The target was an anti-sigma factor antagonist from Planctomycetota, possibly a single domain of the full protein. Its site combined helical and loop surfaces, with hydrophobic side chains lying among charged and polar ones. The binder was a nanobody of 125 residues.

Target sequence: MKIESQKYNDVMVLRLQGDFTGETLKSLEDETSNAFAAKVSGIVLDMNKVVFMDSQALEYMVDLTEQCRENTRQLKLAGLDETCTKILELTGLLPQFDTYTELTEAVKSFA

Starting nanobody: QVQLVESGGGSVQAGGSLRLSCAASGSISSLFLIGWFRQAPGKEREGVAALYVENLKTYYANSVKGRFTVSLDNAKNTVYLQMNSLKPEDTALYYCAAIAPVPGYDGERRFETYWGQGTQVTVSA

Folding the sequences together gives this model.
Amino acid sequence: MKIESQKYNDVMVLRLQGDFTGETLKSLEDETSNAFAAKVSGIVLDMNKVVFMDSQALEYMVDLTEQCRENTRQLKLAGLDETCTKILELTGLLPQFDTYTELTEAVKSFA
Amino acid sequence: QVQLVESGGGSVQAGGSLRLSCAASGSISSLFLIGWFRQAPGKEREGVAALYVENLKTYYANSVKGRFTVSLDNAKNTVYLQMNSLKPEDTALYYCAAIAPVPGYDGERRFETYWGQGTQVTVSA
């Protein structure tokens, strides 16, 4: 999985590309740690180019959401494709996340 | 291509139990994620219970945790939903869904979602 990070004011945007799995998770953990160290108010995961998620990826997103809440930060997801949306729907996890169709909507939601 | 056929729906009184079955027309071991949605009249579709086939990790909607159990029988090529302590709010059309890898173009990874036609569950007060 490739990750591009970009900061917009106090929001960190992480653009994910490829499979979101337990095997590819370490680089995302590093980027979210960097976001916490930078004291951003929120993290946006741009998932527009994510084609697949395994159970370890789901567990990470649940944990990250909770970590953000405990530190008065927000996690938002943007650009979920049809497959990833159905994974989240079928597992019953979709309502736990703050999701946006477009990346720009997610970033603007922090204004 | 996977075909999914549900069975086991019916009418029960509150507090009762039902077991739903979802028979697959291929090897369930080739699926990635399989589980159950439900939709009541006038409501949005919701995921109820799901199972990752690789590691048997299970997921449940908060509204059914502790009451419903999803399980897999590879020998019968069937996924089950055991529904206990049923409530009138559980009344819905229950349908099986599966996500599976399919051949992609130029090495791209592709997935398809397969749906059953559903089985009605009605829980009376």

The helical part of the site comprised the target's S55, L58, E59, T83, K86, I87, E89, L90, T91, L93 and Q96, and its loops supplied D19, F52, M53, D54 and G92. Numbering runs sequentially along each chain and follows no antibody scheme.

Nothing here was measured: all structures and binding effects were computational predictions. Each candidate carried substitutions in the nanobody and was compared with the template, the best design up to that point.

## Candidate 1: K57E and Y59P

Both substitutions fell in CDR2. K57 had touched the target's S55 and formed a salt bridge with its E59. Y59 had hydrogen-bonded to the target's E59 and S55 backbone, and packed against S55, L58, T91 and L93. The modelled interface deteriorated, so the template stayed. E57 hydrogen-bonded to S55, but the salt bridge was gone, and P59 reached only T91. Reversing the charge and removing the ring could each have contributed.

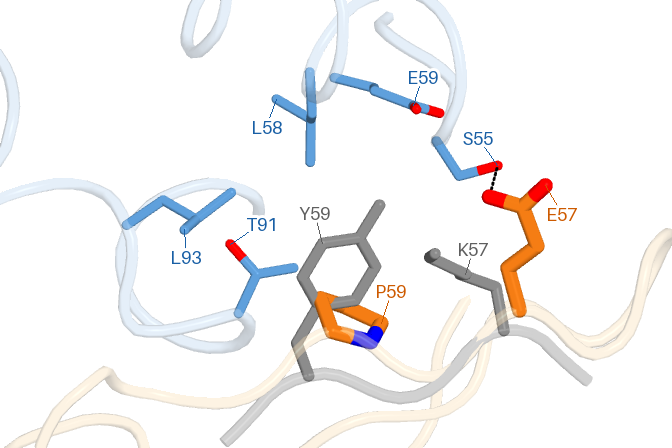
Y59P and K57E beside the target's S55, L58, E59, T91 and L93, with old side chains gray, new ones orange and target residues blue. Only one of the repeated predictions is pictured each time, with dashes for its possible hydrogen bonds; the discussion ignores those that don't recur across predictions.

## Candidate 2: F32L and T113R

In CDR1, F32 had rested on the target's F52, while T113 in CDR3 had only grazed its K86. The pair brought a predicted gain and became the template. L32 touched both F52 and I87. R113 lay along K86 and formed a salt bridge with E89, which lost its pairing with the binder's R45. Better hydrophobic fit, a better-placed positive charge or both may have helped; neither substitution was tested alone.

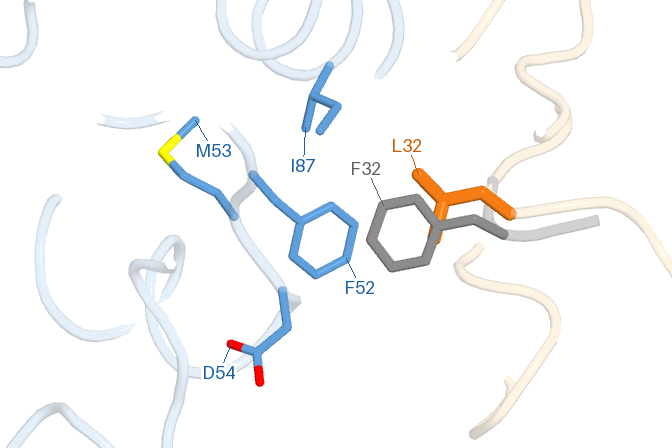
F32L with the target's F52, M53, D54 and I87.

## Candidate 3: R109Q and R113K

Two CDR3 arginines were replaced. R109 had paired with the target's D19 and touched its F52; R113 had paired with E89 and packed on K86. This candidate was expected to be a much weaker binder and was dropped. Q109 made no lasting contact, and K113 stayed against K86 but switched its salt bridge to E82. The binder's R45 also came near the like-charged K86. Disrupted charge pairing was a plausible cause, though the blame could not be divided.

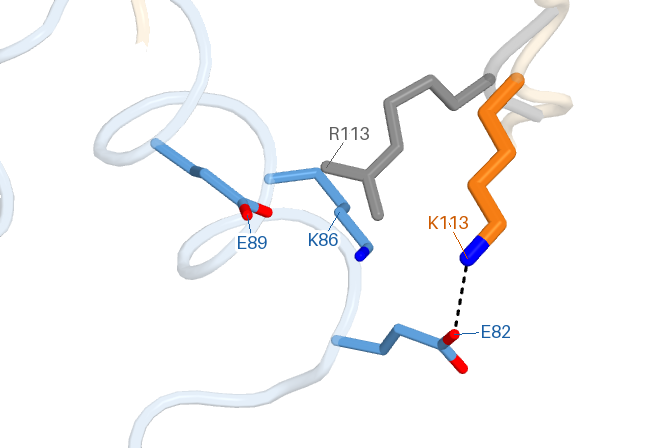
R113K with the target's E82, K86 and E89.

## Candidate 4: F111N

F111, in CDR3, had packed against the target's F52 and T83, with its backbone hydrogen-bonded to K86. Asparagine was predicted to impair binding and was not kept. N111 still touched T83 and hydrogen-bonded to the backbone of the target's V51, but it left F52, and the R113 salt bridge to E89 disappeared. A small amide probably could not replace the nonpolar surface of a ring.

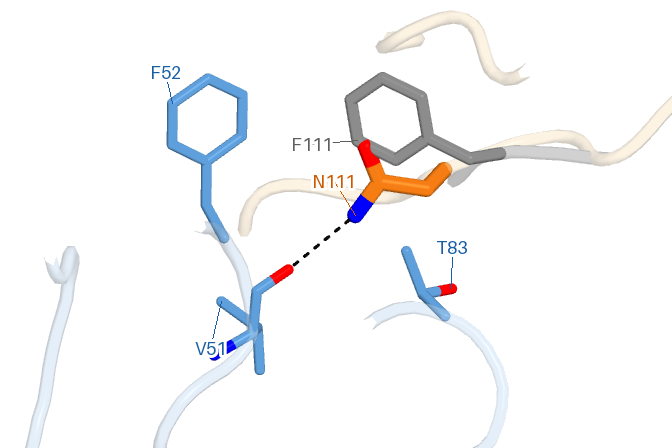
F111N with the target's V51, F52 and T83.

## Candidate 5: Y59M

The binder's Y59 had spread across the target's S55, L58, E59, T91 and L93, hydrogen-bonding to E59 and the S55 backbone. With methionine the modelled interface improved, and this became the template. M59 touched only S55, L58 and T91 and made neither hydrogen bond, so the contacts alone did not explain the gain. Perhaps the tyrosine hydroxyl had cost more to strip of water than its bonds repaid.

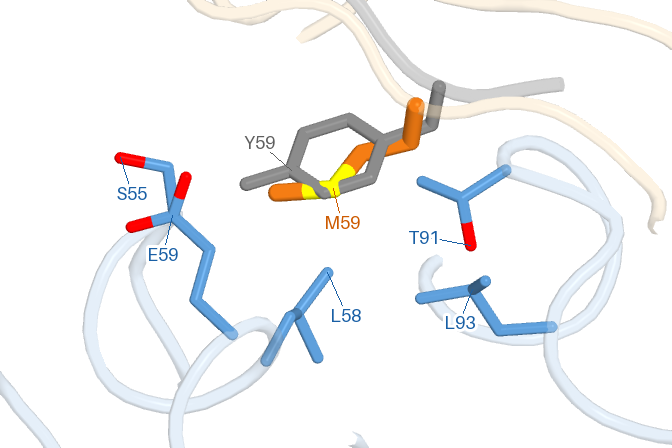
Y59M among the target's S55, L58, E59, T91 and L93.

## Candidate 6: M59F

The same CDR2 position, where methionine had met the target's S55, L58 and T91, next received phenylalanine. The result was expected to be a stronger binder, and F59 was carried forward. Its ring kept those contacts and recovered the target's E59 and L93. It seemed to offer the broad coverage of tyrosine without a hydroxyl to accommodate.

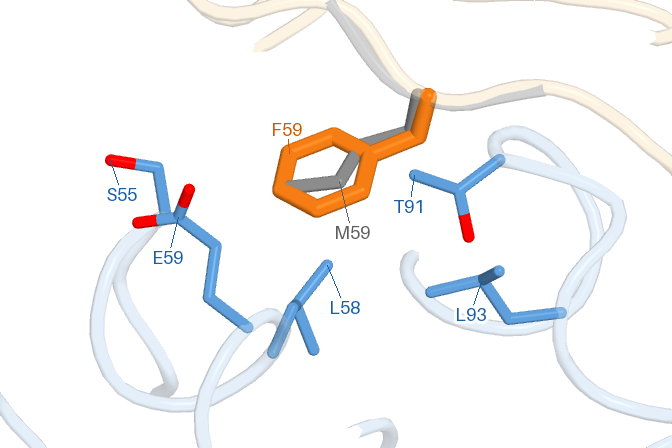
M59F among the target's S55, L58, E59, T91 and L93.

## Candidate 7: G35A

G35, at the end of CDR1, had made only glancing contact with the target's L90. Adding a methyl group caused a large predicted loss, and glycine stayed. A35 did pack on L90, but the binder's A50 lost that residue, and its F37 lost E89. The space beside glycine was probably already needed by L90, so the new contact came at the expense of the surrounding fit.

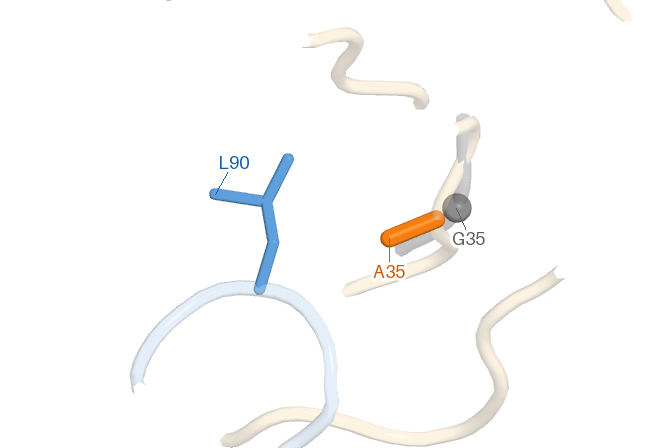
G35A next to the target's L90.

## Candidate 8: L33F

In CDR1, L33 had sat against the target's I87 and L90. The modelled interface deteriorated with phenylalanine, which was discarded. F33 touched L58, I87 and T91 but not L90. Meanwhile the binder's L32 lost I87, and its Y52 lost both L58 and the hydrogen bond to the M53 backbone. The larger ring appeared to crowd its neighbors out of useful positions.

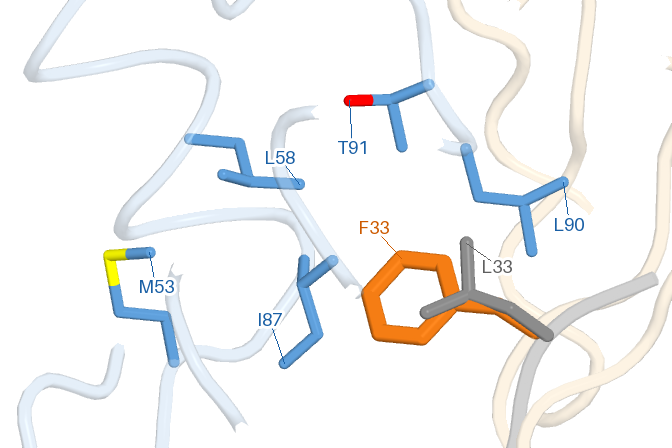
L33F with the target's M53, L58, I87, L90 and T91.

## Candidate 9: I99R

I99, in CDR3, had packed against the target's K86, I87 and L90. Arginine was predicted to impair binding severely, and the template was retained. No reliable binding arrangement emerged, so new contacts could not be assigned. A long, positively charged side chain was presumably ill suited to a hydrophobic patch bordered by lysine.

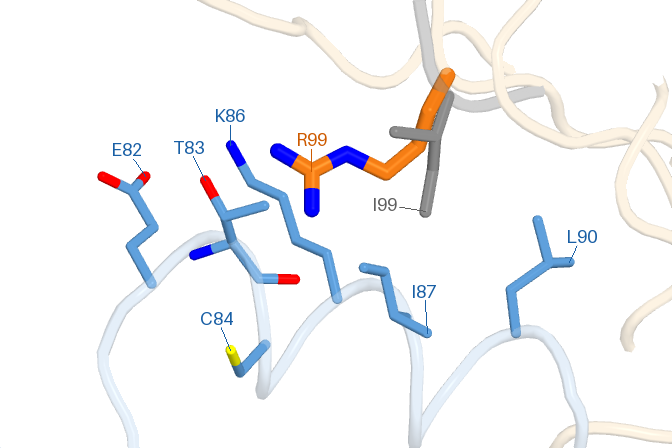
I99R laid onto the earlier design's pose, with the target's E82, T83, C84, K86, I87 and L90.

## Candidate 10: Y52L

The binder's Y52, in CDR2, had hydrogen-bonded to the backbone of the target's M53 and packed on D54, S55 and L58. Leucine gave a large predicted loss and was rejected. The complex could not be modelled with confidence. Leucine is hydrophobic but shorter and has no hydroxyl, so it probably could neither span this surface nor anchor to the backbone.

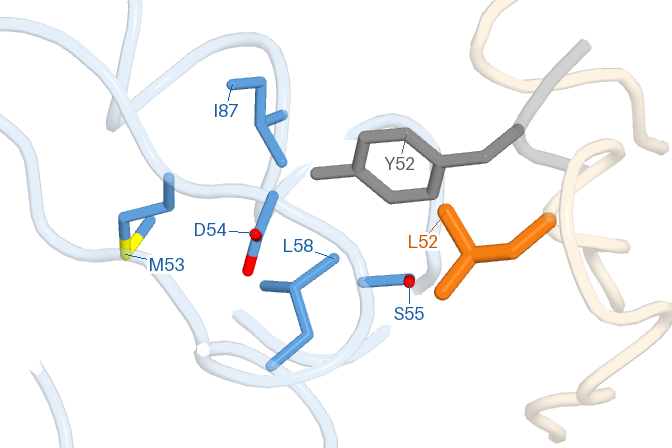
Y52L with the target's M53, D54, S55, L58 and I87.

## Candidate 11: F59I

The ring of the binder's F59 had covered the target's S55, L58, E59, T91 and L93. With isoleucine the modelled interface deteriorated sharply, so phenylalanine remained. I59 held L58, T91 and L93 but missed S55 and E59, and the framework residue N62 stopped packing on the target's Q96. Since methionine had fared well here, hydrophobicity alone seemed insufficient: a short side chain branched near the backbone may have had the wrong shape.

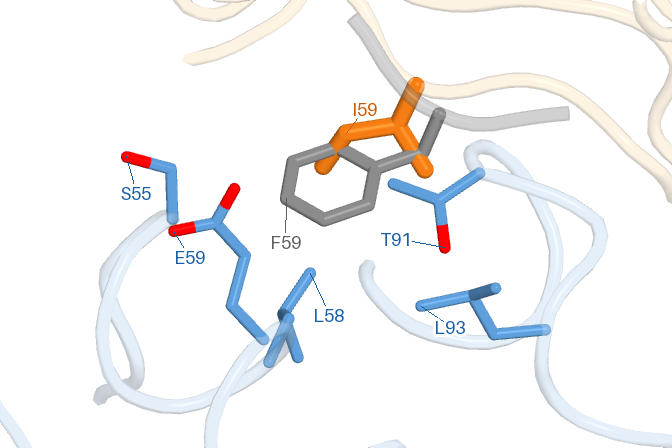
F59I among the target's S55, L58, E59, T91 and L93.

## Candidate 12: G35L

Leucine replaced G35 in CDR1, which had scarcely touched the target's L90. This candidate was expected to be a far weaker binder and was set aside. Its position on the target was too uncertain for contacts to be read. As with alanine, the likely problem was extra bulk where L90 needed room.

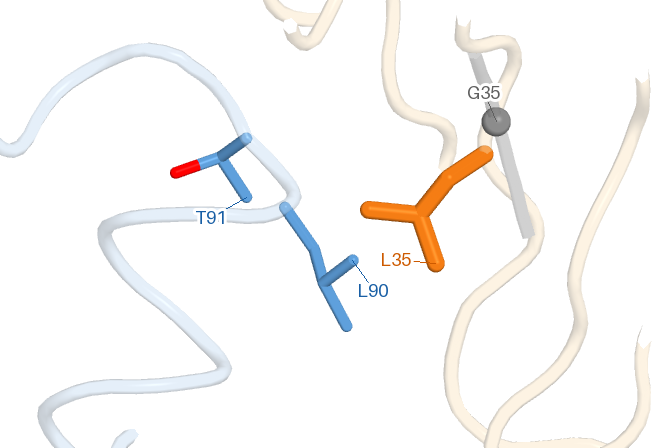
G35L beside the target's L90 and T91.

## Candidate 13: A97W and I99R

Within CDR3, A97 had just brushed the target's L90, and I99 had packed on K86, I87 and L90. Together the substitutions produced a large predicted loss, and neither was kept. No dependable model of the complex resulted. I99R had done the same by itself, so this showed only that tryptophan did not rescue it.

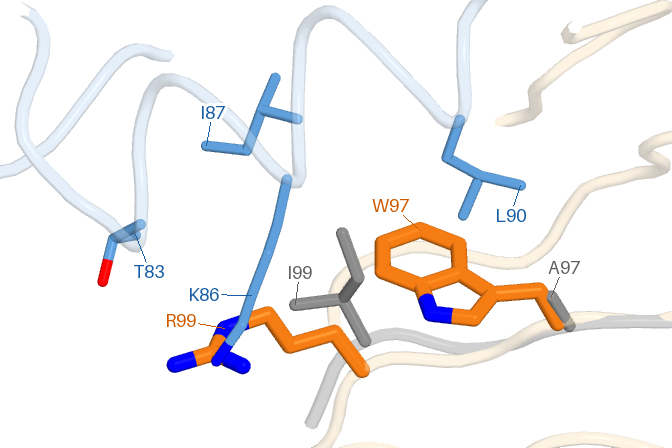
I99R and A97W laid onto the earlier design's pose, with the target's T83, K86, I87 and L90.

## Candidate 14: F59T and R113K

In CDR2, F59 had contacted the target's S55, L58, E59, T91 and L93; in CDR3, R113 had packed on K86 and paired with E89. The combination was predicted to impair binding greatly and was dropped. T59 touched only T91, hydrogen-bonding to its backbone, whereas K113 preserved the arginine's contacts. That pointed toward lost packing at position 59, although lysine was never tested alone.

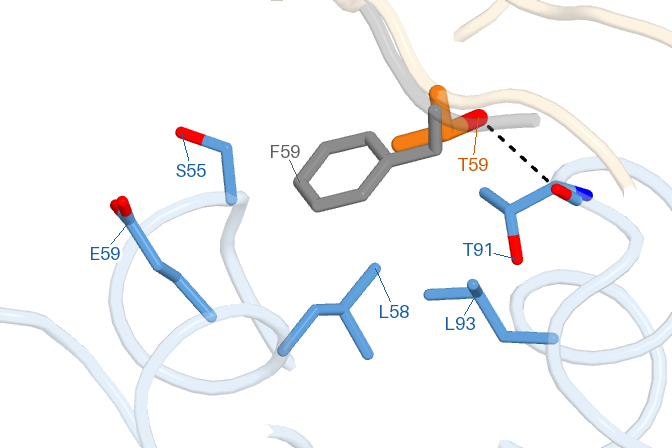
F59T among the target's S55, L58, E59, T91 and L93.

## Candidate 15: G35P

Proline was placed at CDR1 position 35, where glycine had lain at the edge of contact with the target's L90. A large predicted loss followed, leaving the template unchanged. The nanobody could not be placed confidently on the target. Proline adds bulk, restricts the backbone and removes its amide hydrogen, so it may have both crowded L90 and disturbed the local fold.

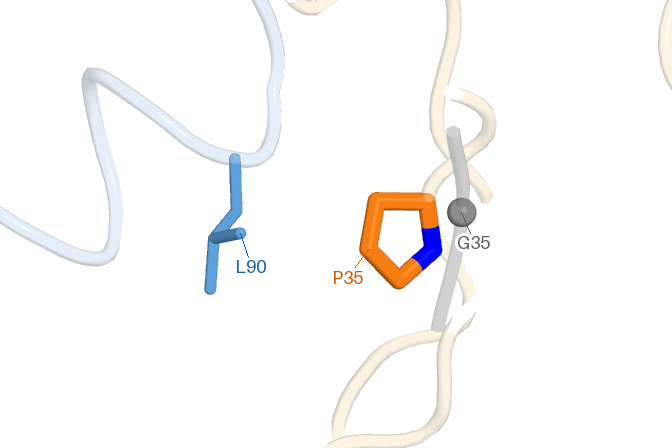
G35P next to the target's L90.

## Candidate 16: I99T

Threonine replaced the CDR3 isoleucine that had packed on the target's K86, I87 and L90. The candidate was expected to be a weaker binder, and I99 stayed. T99 retained only a faint contact with L90, while the binder's R113 gained a hydrogen bond to the K86 backbone. Threonine branches like isoleucine but is smaller and polar, and it probably left the hydrophobic patch poorly covered.

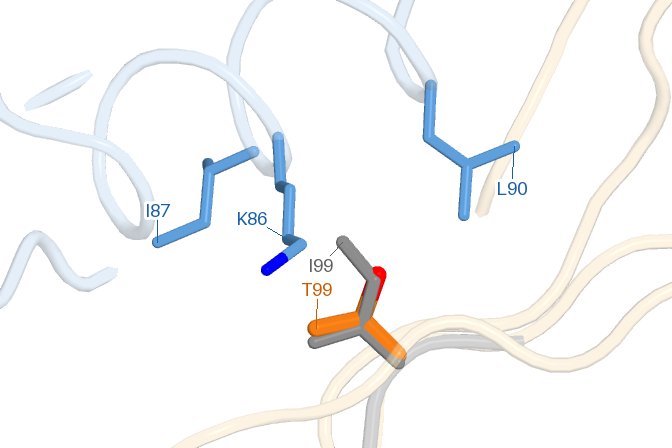
I99T with the target's K86, I87 and L90.

## Candidate 17: Y52Q

Glutamine was tried in place of the binder's Y52, which had lain on the target's D54, S55 and L58 and hydrogen-bonded to the M53 backbone. It was predicted to impair binding heavily and was rejected. No trustworthy bound structure was obtained. Taken with leucine, this suggested that neither a polar group nor hydrophobic bulk sufficed, and that tyrosine's rigid ring and hydroxyl might work together.

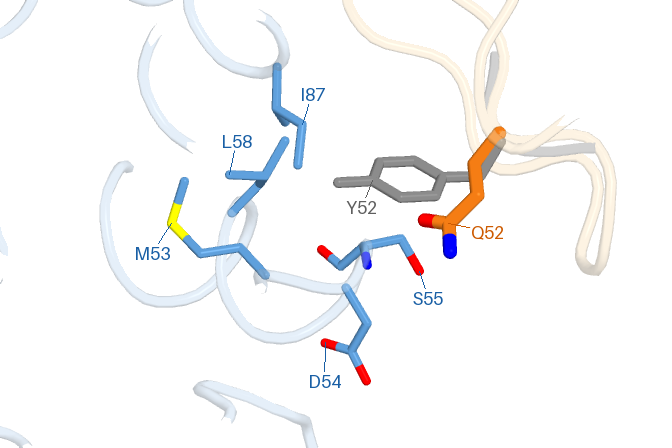
Y52Q laid onto the earlier design's pose, with the target's M53, D54, S55, L58 and I87.

## Candidate 18: N55Q and A97W

In CDR2, N55 had hydrogen-bonded to the target's S55; in CDR3, A97 had barely reached its L90. The modelled interface deteriorated markedly, and the template stood. Q55 had no stable partner. W97 packed on K86 and L90, but the binder's L32 lost I87, and its K57 and F59 stopped packing on the target's E59. Tryptophan may have shifted the whole nanobody, though its effect could not be separated from the lost hydrogen bond.

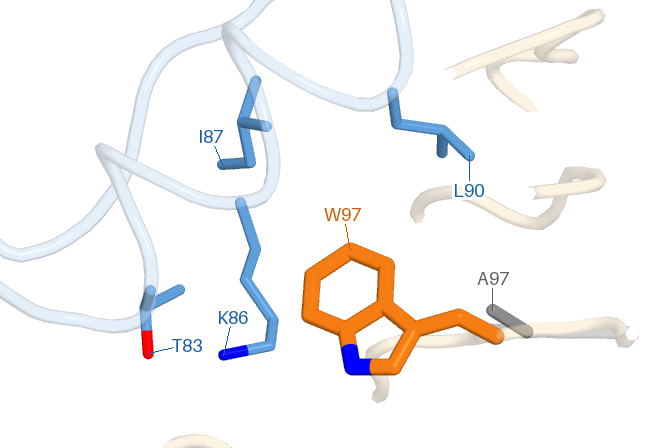
A97W with the old binder laid onto the new pose, beside the target's T83, K86, I87 and L90.

## The final design

Candidate 6 was the best overall, carrying F32L, Y59F and T113R. It was expected to be a much stronger binder than the starting nanobody, and its interface was predicted with confidence.

Final nanobody: QVQLVESGGGSVQAGGSLRLSCAASGSISSLLLIGWFRQAPGKEREGVAALYVENLKTFYANSVKGRFTVSLDNAKNTVYLQMNSLKPEDTALYYCAAIAPVPGYDGERRFERYWGQGTQVTVSA

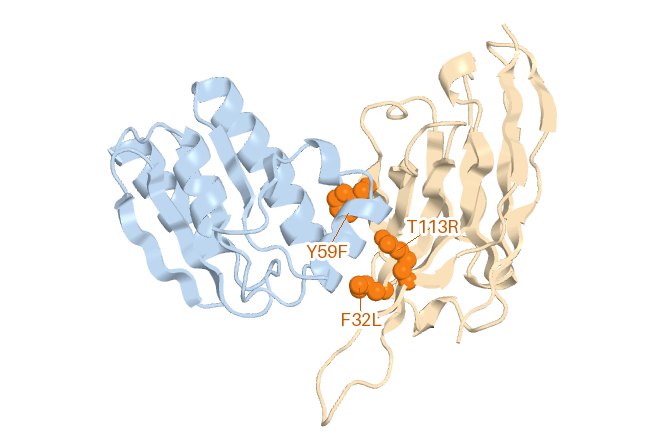
The whole final complex, with the target pale blue, the binder pale orange and side chains that differ from the start as orange spheres.

## What this target wants

The predictions favored close, uncrowded hydrophobic packing around the target's I87, L90 and T91, supplied by the binder's L33, F37, A50 and I99. They favored glycine at position 35, where every replacement fared badly, probably because L90 needed the space.

Three of the binder's aromatic residues also carried the modelled interface: Y52 against the target's M53 backbone and L58, F59 across S55, L58, T91 and L93, and F111 on F52 and T83. At position 59, phenylalanine was preferred to methionine, and methionine to tyrosine.

Around these, the favored design paired the binder's K57, R109, E112 and R113 with the target's E59, D19, K86 and E89 respectively, and kept a hydrogen bond from N55 to the target's S55. Their individual contributions were not isolated, and L32 and R113 were supported only as a pair.

The predictions argued against extra bulk at binder positions 33 and 35, polar or charged residues at 99, a small amide at 111, short branched residues at 59, and replacing Y52 with leucine or glutamine. A new contact was of little predicted value when it disturbed the packing already in place.